The binder covered a surface of a bacterial DUF1653 domain-containing protein built mostly from β-strands, where exposed backbone ran beside a patch of hydrophobic side chains.

Target sequence: MSRAIPDDYEGRYRHYKGGLYRVIGYALHSETHEPMIIYVSEGSEVRVWVRPADMFFETVTIDGRDQPRFRRLGT

Starting minibinder, 79 residues: GLSQKEQLKIAKEAIKEAEKNEEKFKDDKKNPRKLAKFKPKPNILYILVPGKKPGKFYLYGVDLITKEVLRVTVELPPQ

A model of the two together, with the target as the first chain:
Amino acid sequence: MSRAIPDDYEGRYRHYKGGLYRVIGYALHSETHEPMIIYVSEGSEVRVWVRPADMFFETVTIDGRDQPRFRRLGT
Amino acid sequence: GLSQKEQLKIAKEAIKEAEKNEEKFKDDKKNPRKLAKFKPKPNILYILVPGKKPGKFYLYGVDLITKEVLRVTVELPPQ
């Protein structure tokens, strides 16, 4: 199991640019075994995205303020 | 239980076997939510394999017990 991924990480998130996504799980990269978060856009056109877990859960600095790249939402 | 290395070996073998029949994968790229509901719990290992085009990946879901394989084509986000 990857240790970079929080417990109970599946659910809805808001990207810092405003987009809404649902995290549905993670995959292992076949060559590096790095955990990759699987998430889908919420909206009329569903897209599946992947990104390294370290990047998904990192803090970004925007206009001198730290905030999560993806903020966990209730339900 | 099985180590991650053993799980990866089992999954890669199932993927190789499934790829012998490429026709079975044609509909899966149109149904990304199907992968999410395939079997979301403990028997499914998801593996991301680089595709042939830059920035494209195959996302496989493998049931480690039944050896069923689902594939979806995905992209890295631009940011």
């Amino acid at each position: 199991m990857s240790r970079a991924i929080p417990d109970d990480y599946e659910g809805r998130y808001r990207h810092y640019k405003g987009g809404l996504y649902r995290v549905i799980g993670y995959a292992l990269h076949s060559e590096t075994h790095e955990p990759m978060i699987i998430y889908v856009s919420e909206g009329s056109e569903v897209r599946v995205w992947v990104r390294p877990a370290d990047m998904f859960f990192e803090t970004v600095t925007i206009d001198g303020r730290d905030q999560p790249r993806f903020r966990r939402l209730g339900t | 239980g099985l180590s991650q290395k053993e799980q990866l070996k089992i999954a890669k073998e199932a993927i190789k076997e499934a790829e012998k029949n490429e026709e079975k994968f044609k509909d899966d790229k149109k149904n990304p939510r199907k992968l999410a509901k395939f079997k979301p719990k403990p028997n499914i290992l998801y593996i991301l394999v680089p595709g042939k085009k830059p920035g494209k990946f195959y996302l496989y879901g493998v049931d480690l017990i039944t050896k069923e394989v689902l594939r979806v084509t995905v992209e890295l986000p631009p940011q």

In the starting model, the binder's first strand formed backbone hydrogen bonds with target Leu28 and Ser30, while its third strand and tail lay along target Arg47 to Arg51. All structures and binding effects described here were computed, and none was tested by experiment. Each step was compared with the parent sequence, meaning the best design up to that point.

## Step 1: Helix, strands and tail

Leu8→Met + Ile47→Trp + Leu59→Phe + Pro77→Val came out far behind in the prediction. The original residues had touched a broad stretch of the target, including Leu28, Ser30, Ile38 and Trp49. The variant could not be placed reliably on the target, so there were no new contacts to interpret and no single mutation to blame.

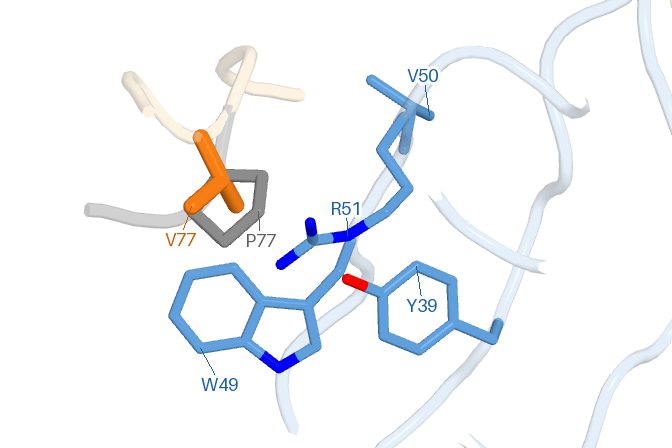
Pro77→Val near target Trp49 and Arg51, with the old side chain gray, the new one orange and target residues blue. The close-ups each come from a single predicted structure, whose polar contacts are dashed; the text follows the consensus of the predictions, so the two can differ.

## Step 2: Branching in the first helix

Leu8→Ile left predicted affinity about the same. Both isomers rested against target Leu28 and His33, suggesting that this contact was indifferent to where the side chain branched. Leucine stayed.

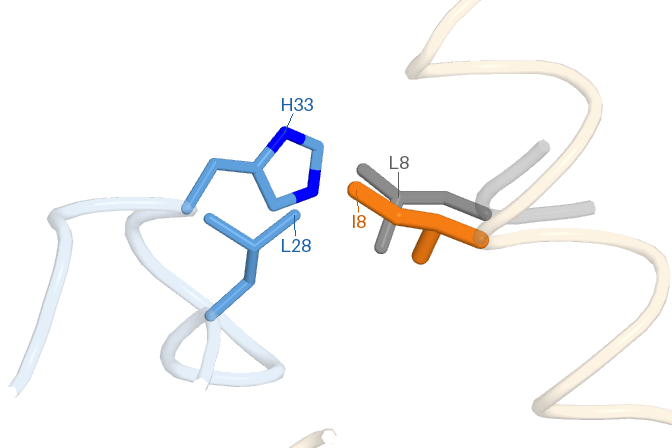
Leu8→Ile beside target Leu28 and His33.

## Step 3: A ring on the second strand

Phe57→Leu had a neutral predicted effect. Phenylalanine had only grazed target His29, and leucine only grazed target Val50. Contacts appeared elsewhere, including a backbone hydrogen bond from binder Glu75 to target Val50, but brought no clear advantage, and the parent sequence stood.

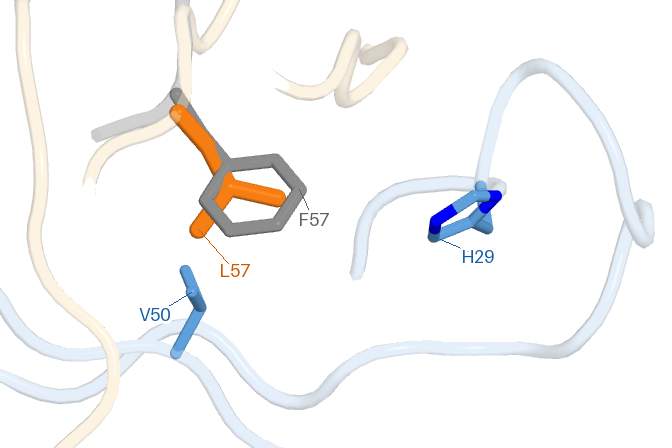
Phe57→Leu with target His29 and Val50.

## Step 4: The last residue

With Gln79→Asp, predicted binding was essentially unchanged. The glutamine's backbone had hydrogen-bonded to target Arg51, whereas aspartate hardly reached that residue. A negative charge near arginine can look attractive, but a mobile chain end may not hold the pair together. The mutation was not kept.

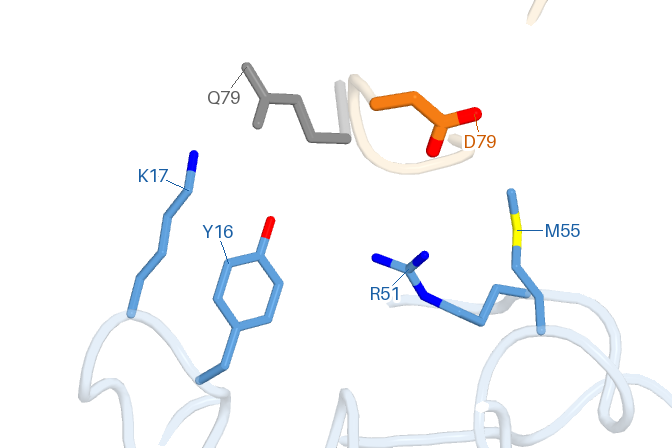
Gln79→Asp near target Tyr16, Lys17 and Arg51.

## Step 5: A smaller side chain on the third strand

Val74→Ala was predicted to strengthen binding. Alanine still touched target Val48 and Val50, as valine had. Next door, binder Glu75 gained a backbone hydrogen bond with target Val48 and contact with Trp49. Binder Phe57 now met target Val50, although binder Leu76 and Pro78 lost their packing.

The smaller side chain probably let the strands approach closely enough to pair better. Ala74 entered the parent sequence.

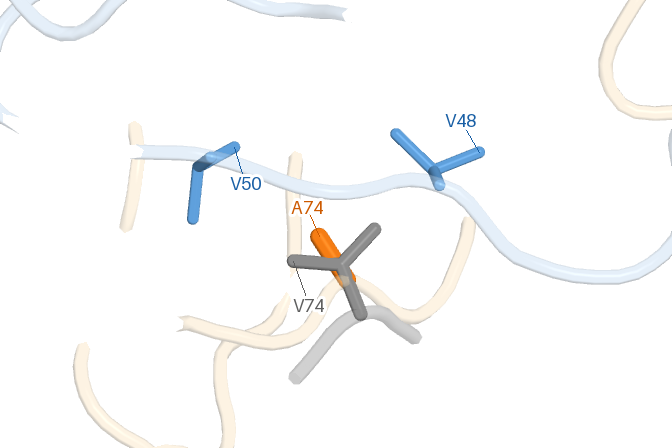
Val74→Ala facing target Val48 and Val50.

## Step 6: Isoleucine at the same site

Ala74→Ile gave a poorer predicted binder. Isoleucine reached target Val48 but not Val50, and the contacts that binder Phe57 and Glu75 had just gained disappeared. This reversal supported the idea that a branched side chain here propped the strands apart. Alanine was retained.

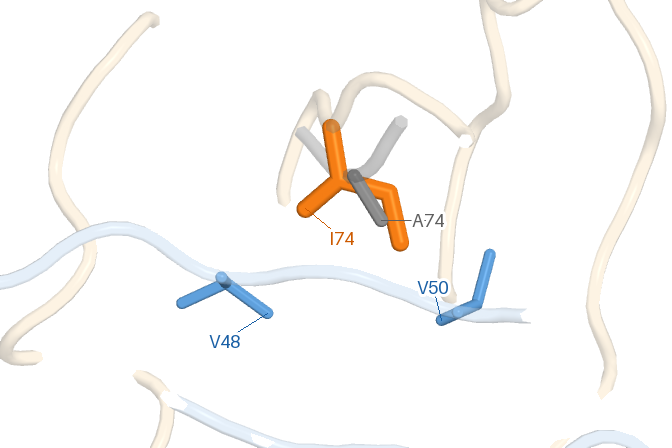
Ala74→Ile facing target Val48 and Val50.

## Step 7: A charge on the third helix

Arg33→Val came out level in the prediction and was not adopted. Neither residue made lasting contact with the target, which probably explained why removing the charge mattered so little.

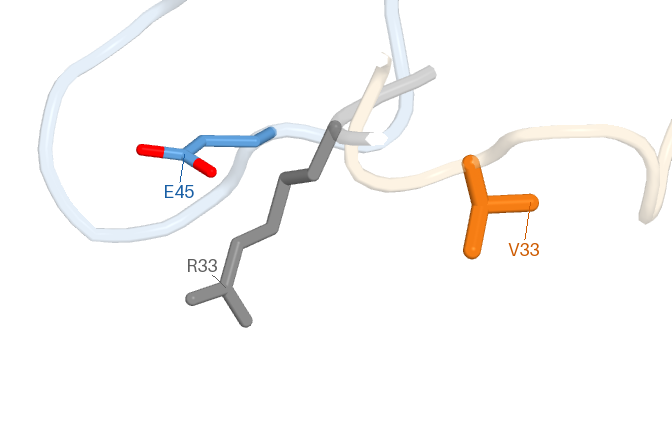
Arg33→Val near target Glu45, with the old binder overlaid on the new pose.

## Step 8: An isomer on the first strand

Ile47→Leu made no appreciable difference to predicted affinity. Leucine kept the contact with target Ser30 and added Leu28, while binder Pro50 reached target Glu31. Touching more of the surface did not by itself make a better design, and isoleucine remained.

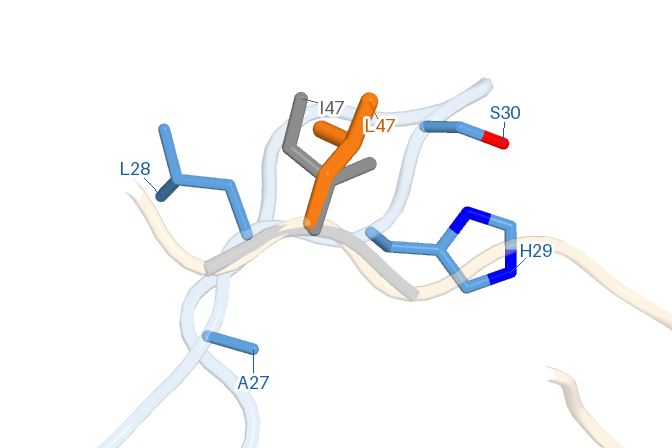
Ile47→Leu alongside target Ala27 to Ser30.

## Step 9: Serine on the third strand

The predicted effect of Glu75→Ser was neutral. Like glutamate, serine formed backbone hydrogen bonds with target Val48 and Val50 and lay against Trp49. Such pairing uses main-chain atoms, which probably let it survive the shortening. The parent sequence did not change.

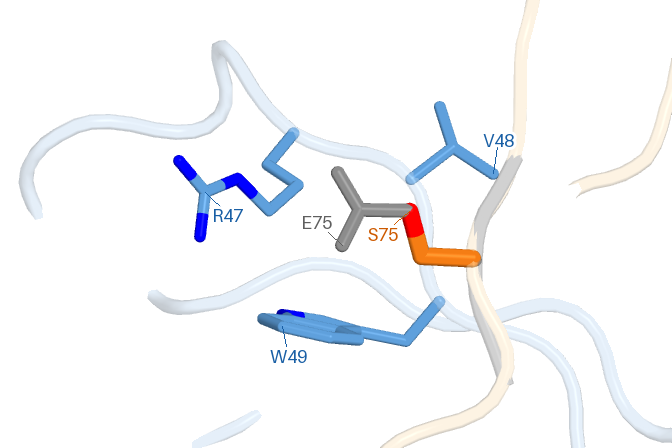
Glu75→Ser beside target Arg47, Val48 and Trp49.

## Step 10: Tryptophan on the third strand

Predicted affinity was higher with Glu75→Trp. The backbone pairing and the contact with target Trp49 persisted, and the new residue also lay against target Arg47. Farther along, binder Gln79 gained contact with target Lys17. An indole ring offers a broad face to an arginine side chain, a plausible source of the gain. Trp75 was carried forward.

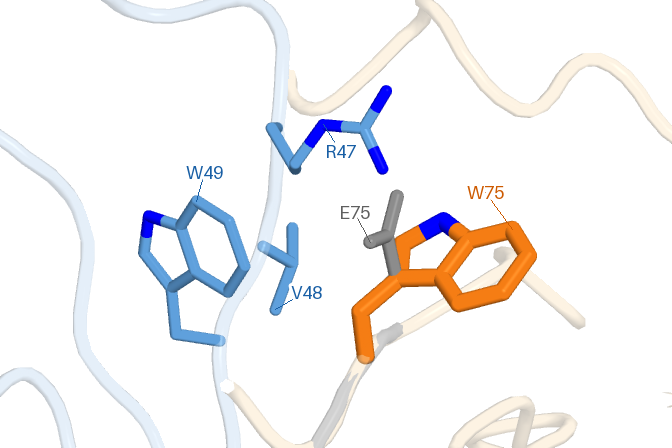
Glu75→Trp beside target Arg47, Val48 and Trp49.

## Step 11: Third helix, loop and strands

Pro32→Thr + Phe38→Ser + Ile47→Trp + Trp75→Glu came out ahead in the prediction. Binder Trp47 spread across target Leu28, Ser30 and His33, where isoleucine had met only Ser30. Thr32 kept proline's contacts with target Val46 and Val48, and Ser38 brushed target Arg22, whereas phenylalanine had had no stable partner. The restored Glu75 kept the backbone pairing and formed a salt bridge with target Arg47.

Elsewhere, binder Ala36 gained a backbone hydrogen bond to target Arg22 and contact with Val40, and binder Val72 reached target Val48, while binder Leu8 and Lys12 lost contacts. The wider ring or a reseated third helix may have helped, but neither was isolated. All four mutations passed into the parent sequence.

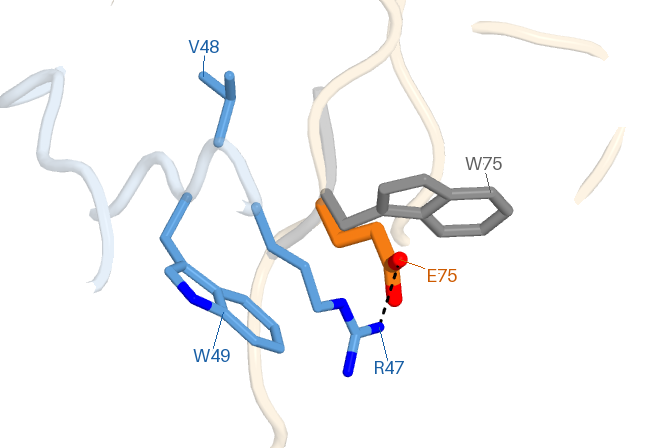
Trp75→Glu with target Arg47, Val48 and Trp49.

## Step 12: Redistributing aromatic rings

Ser38→Phe + Tyr46→Leu + Trp47→Leu + Glu75→Ser was predicted to weaken binding. On the first strand, Leu46 preserved tyrosine's contacts and added target Tyr26, but Leu47 fell short of target His33. Ser75 gave up the salt bridge to target Arg47. Phe38 skimmed target Ile24 instead of Arg22, while binder Leu35 lost its packing and Ala36 its hydrogen bond. Any of these losses could have contributed, and the set was dropped.

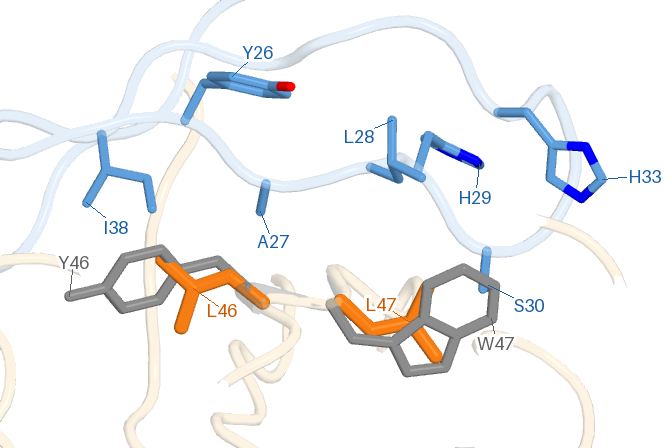
Tyr46→Leu + Trp47→Leu near target Tyr26, Leu28, Ser30, His33 and Ile38.

## Step 13: First helix, first strand and loops

Leu8→Ile + Tyr46→Leu + Gly51→Leu + Leu76→Lys was a poorer predicted binder and was set aside. Leu46 again gained target Tyr26, but this time lost Ile38. Lys76 met target Pro52 in place of Arg51, Ile8 settled against target Leu28, and position 51 stayed off the interface. Binder Leu35 and Val72 both left target Val48, so thinner hydrophobic coverage was a possible cause.

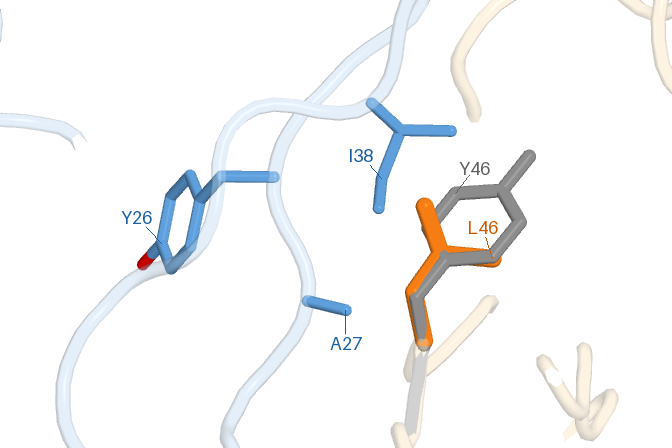
Tyr46→Leu among target Tyr26, Ala27 and Ile38.

## Step 14: Polarity and size

The predicted effect of Ala36→Glu + Val49→Asn + Ala74→Leu + Leu76→Gly was strongly negative. Glu36, on the third helix, added a salt bridge to target Arg22, and Asn49, on the first strand, hydrogen-bonded to target Ser30. However, Gly76 lost leucine's contact with target Arg51, and binder Thr32 and Val72 came away from target Val48. Leu74 still touched the same target valines as alanine, but its bulk may have displaced its neighbors. Despite the new polar bonds, the variant was discarded.

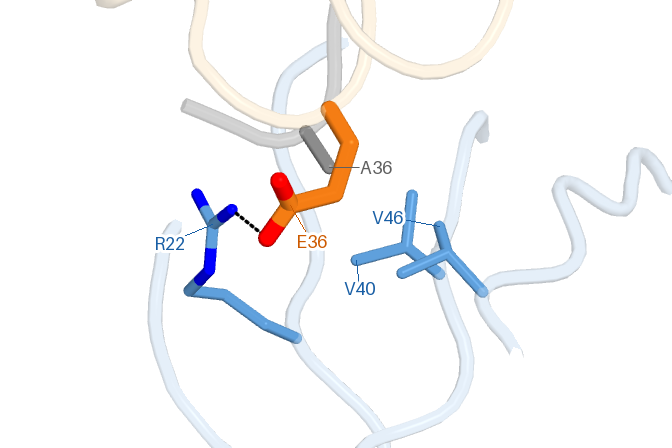
Ala36→Glu near target Arg22, Val40 and Val46.

## Step 15: Larger residues in the strands and tail

Val49→Gln + Leu59→Tyr + Ala74→Trp + Gln79→Trp had far lower predicted affinity. In the parent sequence, which was retained, these positions had faced target Ser30, Ile38, the Val48 and Val50 pair, and Lys17 with Arg51, respectively. No dependable bound arrangement emerged for the variant. Crowding at binder position 74 would fit earlier steps, but no contacts could confirm it.

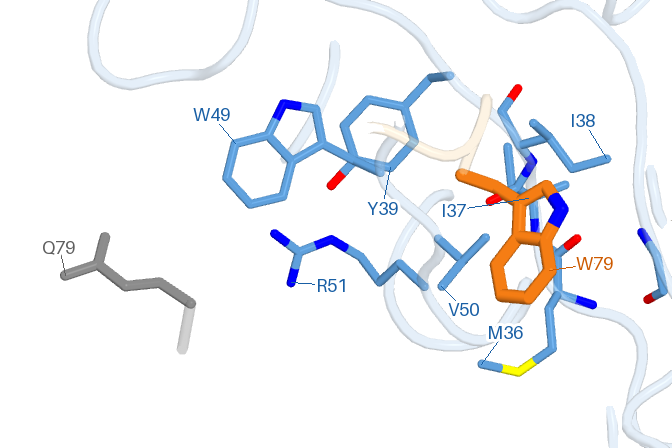
Gln79→Trp with target Tyr39, Trp49 and Arg51, the variant overlaid on the earlier design's pose.

## Step 16: Prolines and acidic residues

Pro50→Val + Phe57→Leu + Ala74→Asp + Pro77→Glu came out behind in the prediction and was not kept. The new valine held target His29 and exchanged contact with Glu31 for a backbone hydrogen bond to Ser30. Binder Leu57 and Glu77 retained only glancing contact with target Val50 and Trp49, respectively. Asp74 lost alanine's close fit against the target valines, and binder Thr32 and Val72 lost their packing too. Burying a carboxylate against hydrocarbon is costly, which may have been part of the problem.

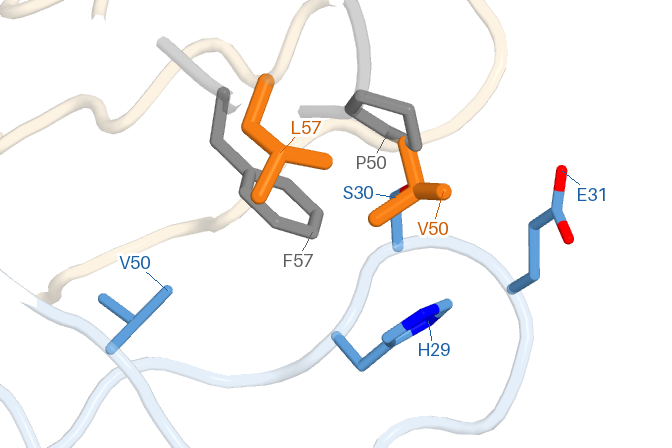
Pro50→Val + Phe57→Leu near target His29, Ser30, Glu31 and Val50.

## Step 17: Proline and methionine exchanges

Gln4→Met + Pro40→Ala + Leu48→Pro + Leu76→Met was predicted to weaken binding greatly, and the variant was dropped with no trustworthy placement on the target. Binder Leu48 had paired its backbone with target Leu28 and Ser30 and set its side chain against Met36 and Val50. Proline lacks an amide hydrogen and distorts strands, making it the likeliest culprit, although the other mutations could not be excluded.

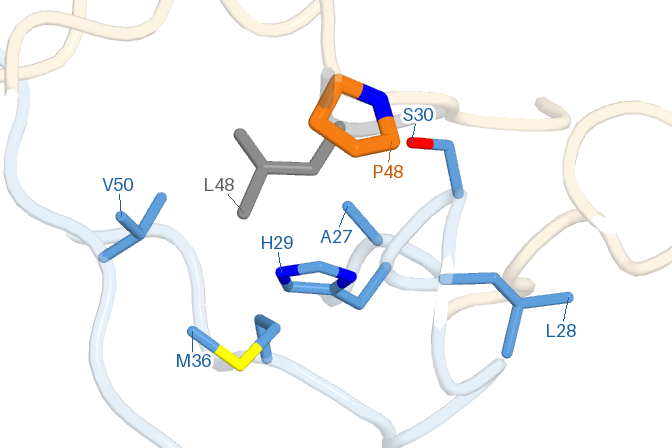
Leu48→Pro with target Leu28, Ser30, Met36 and Val50, the variant overlaid on the earlier design's pose.

## Step 18: Two leucines and two charges

Thr32→Arg + Leu35→Ser + Leu48→Val + Gln79→Lys produced a much poorer predicted binder. The new valine kept the backbone pairing but no longer reached target Met36 or Val50. On the third helix, Ser35 lost leucine's packing against target Ile24 and Val48, and in the tail Lys79 brought a positive charge close to target Lys17. Binder Arg32 gained a salt bridge with target Glu45, apparently too little to compensate. None of these mutations was kept.

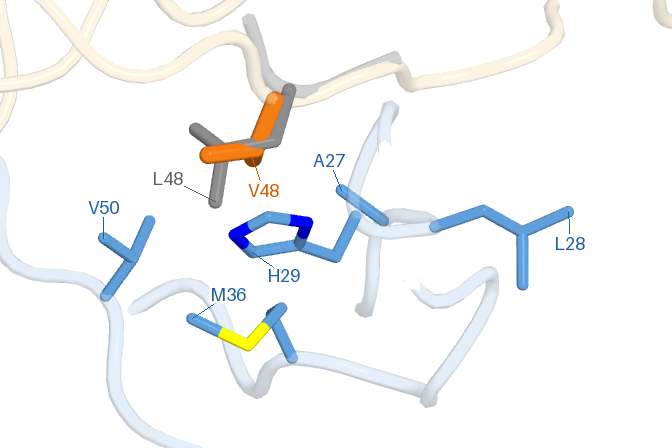
Leu48→Val near target His29, Met36 and Val50.

## Step 19: A ring at position 48

Leu48→Phe lowered predicted affinity. Phenylalanine preserved the backbone bonds and the contacts with target Met36 and Val50, and added His29. Around it, however, binder Phe57 lost target Val50, and binder Thr32 and Ala74 lost target Val48. The ring probably took up enough room to loosen the surrounding interface, and leucine stayed.

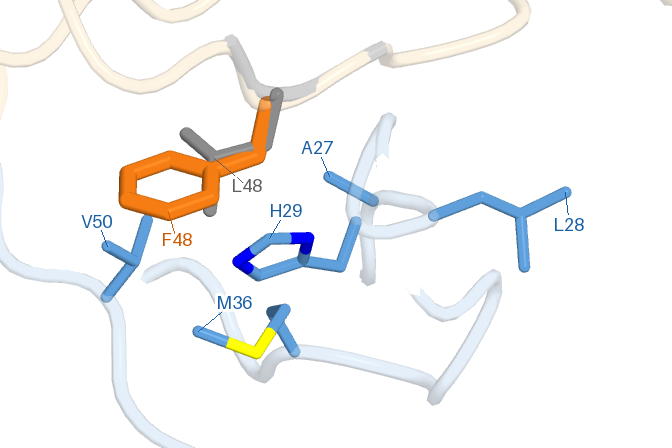
Leu48→Phe near target His29, Met36 and Val50.

## What the target wanted from a binder

The best design was that of step 11, a far better predicted binder than the start, from which it differed by Pro32→Thr + Phe38→Ser + Ile47→Trp + Val74→Ala.

Final sequence: GLSQKEQLKIAKEAIKEAEKNEEKFKDDKKNTRKLAKSKPKPNILYWLVPGKKPGKFYLYGVDLITKEVLRVTAELPPQ

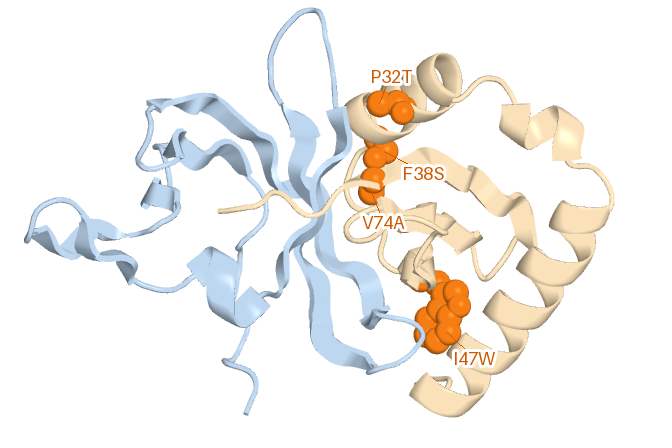
The final complex, with the target pale blue, the binder pale orange and side chains that differ from the start as orange spheres.

The predictions favored backbone pairing along two stretches: binder Tyr46 and Leu48 with target Leu28 and Ser30, and binder Glu75 with target Val48 and Val50. Between them, they favored hydrophobic side chains of closely matched size. Alanine outperformed valine and isoleucine at binder position 74, and leucine outperformed phenylalanine at 48.

Around this core, the favored design placed Tyr46 against target Ala27 and Ile38, Trp47 across target Leu28 and His33, and Leu35 against target Ile24 and Val48, although these choices were tested only in combinations. Binder position 75 was more permissive: serine matched glutamate, tryptophan did better as a single mutation, and glutamate paired with target Arg47 in the best design.

The predictions argued against bulk at binder position 74 and, less directly, against charge there, proline or a shorter side chain at 48, and a small polar residue at 35. Variants that gained peripheral salt bridges while losing hydrophobic contact around target Val48 came out far behind, so the predictions favored protecting that close packing first.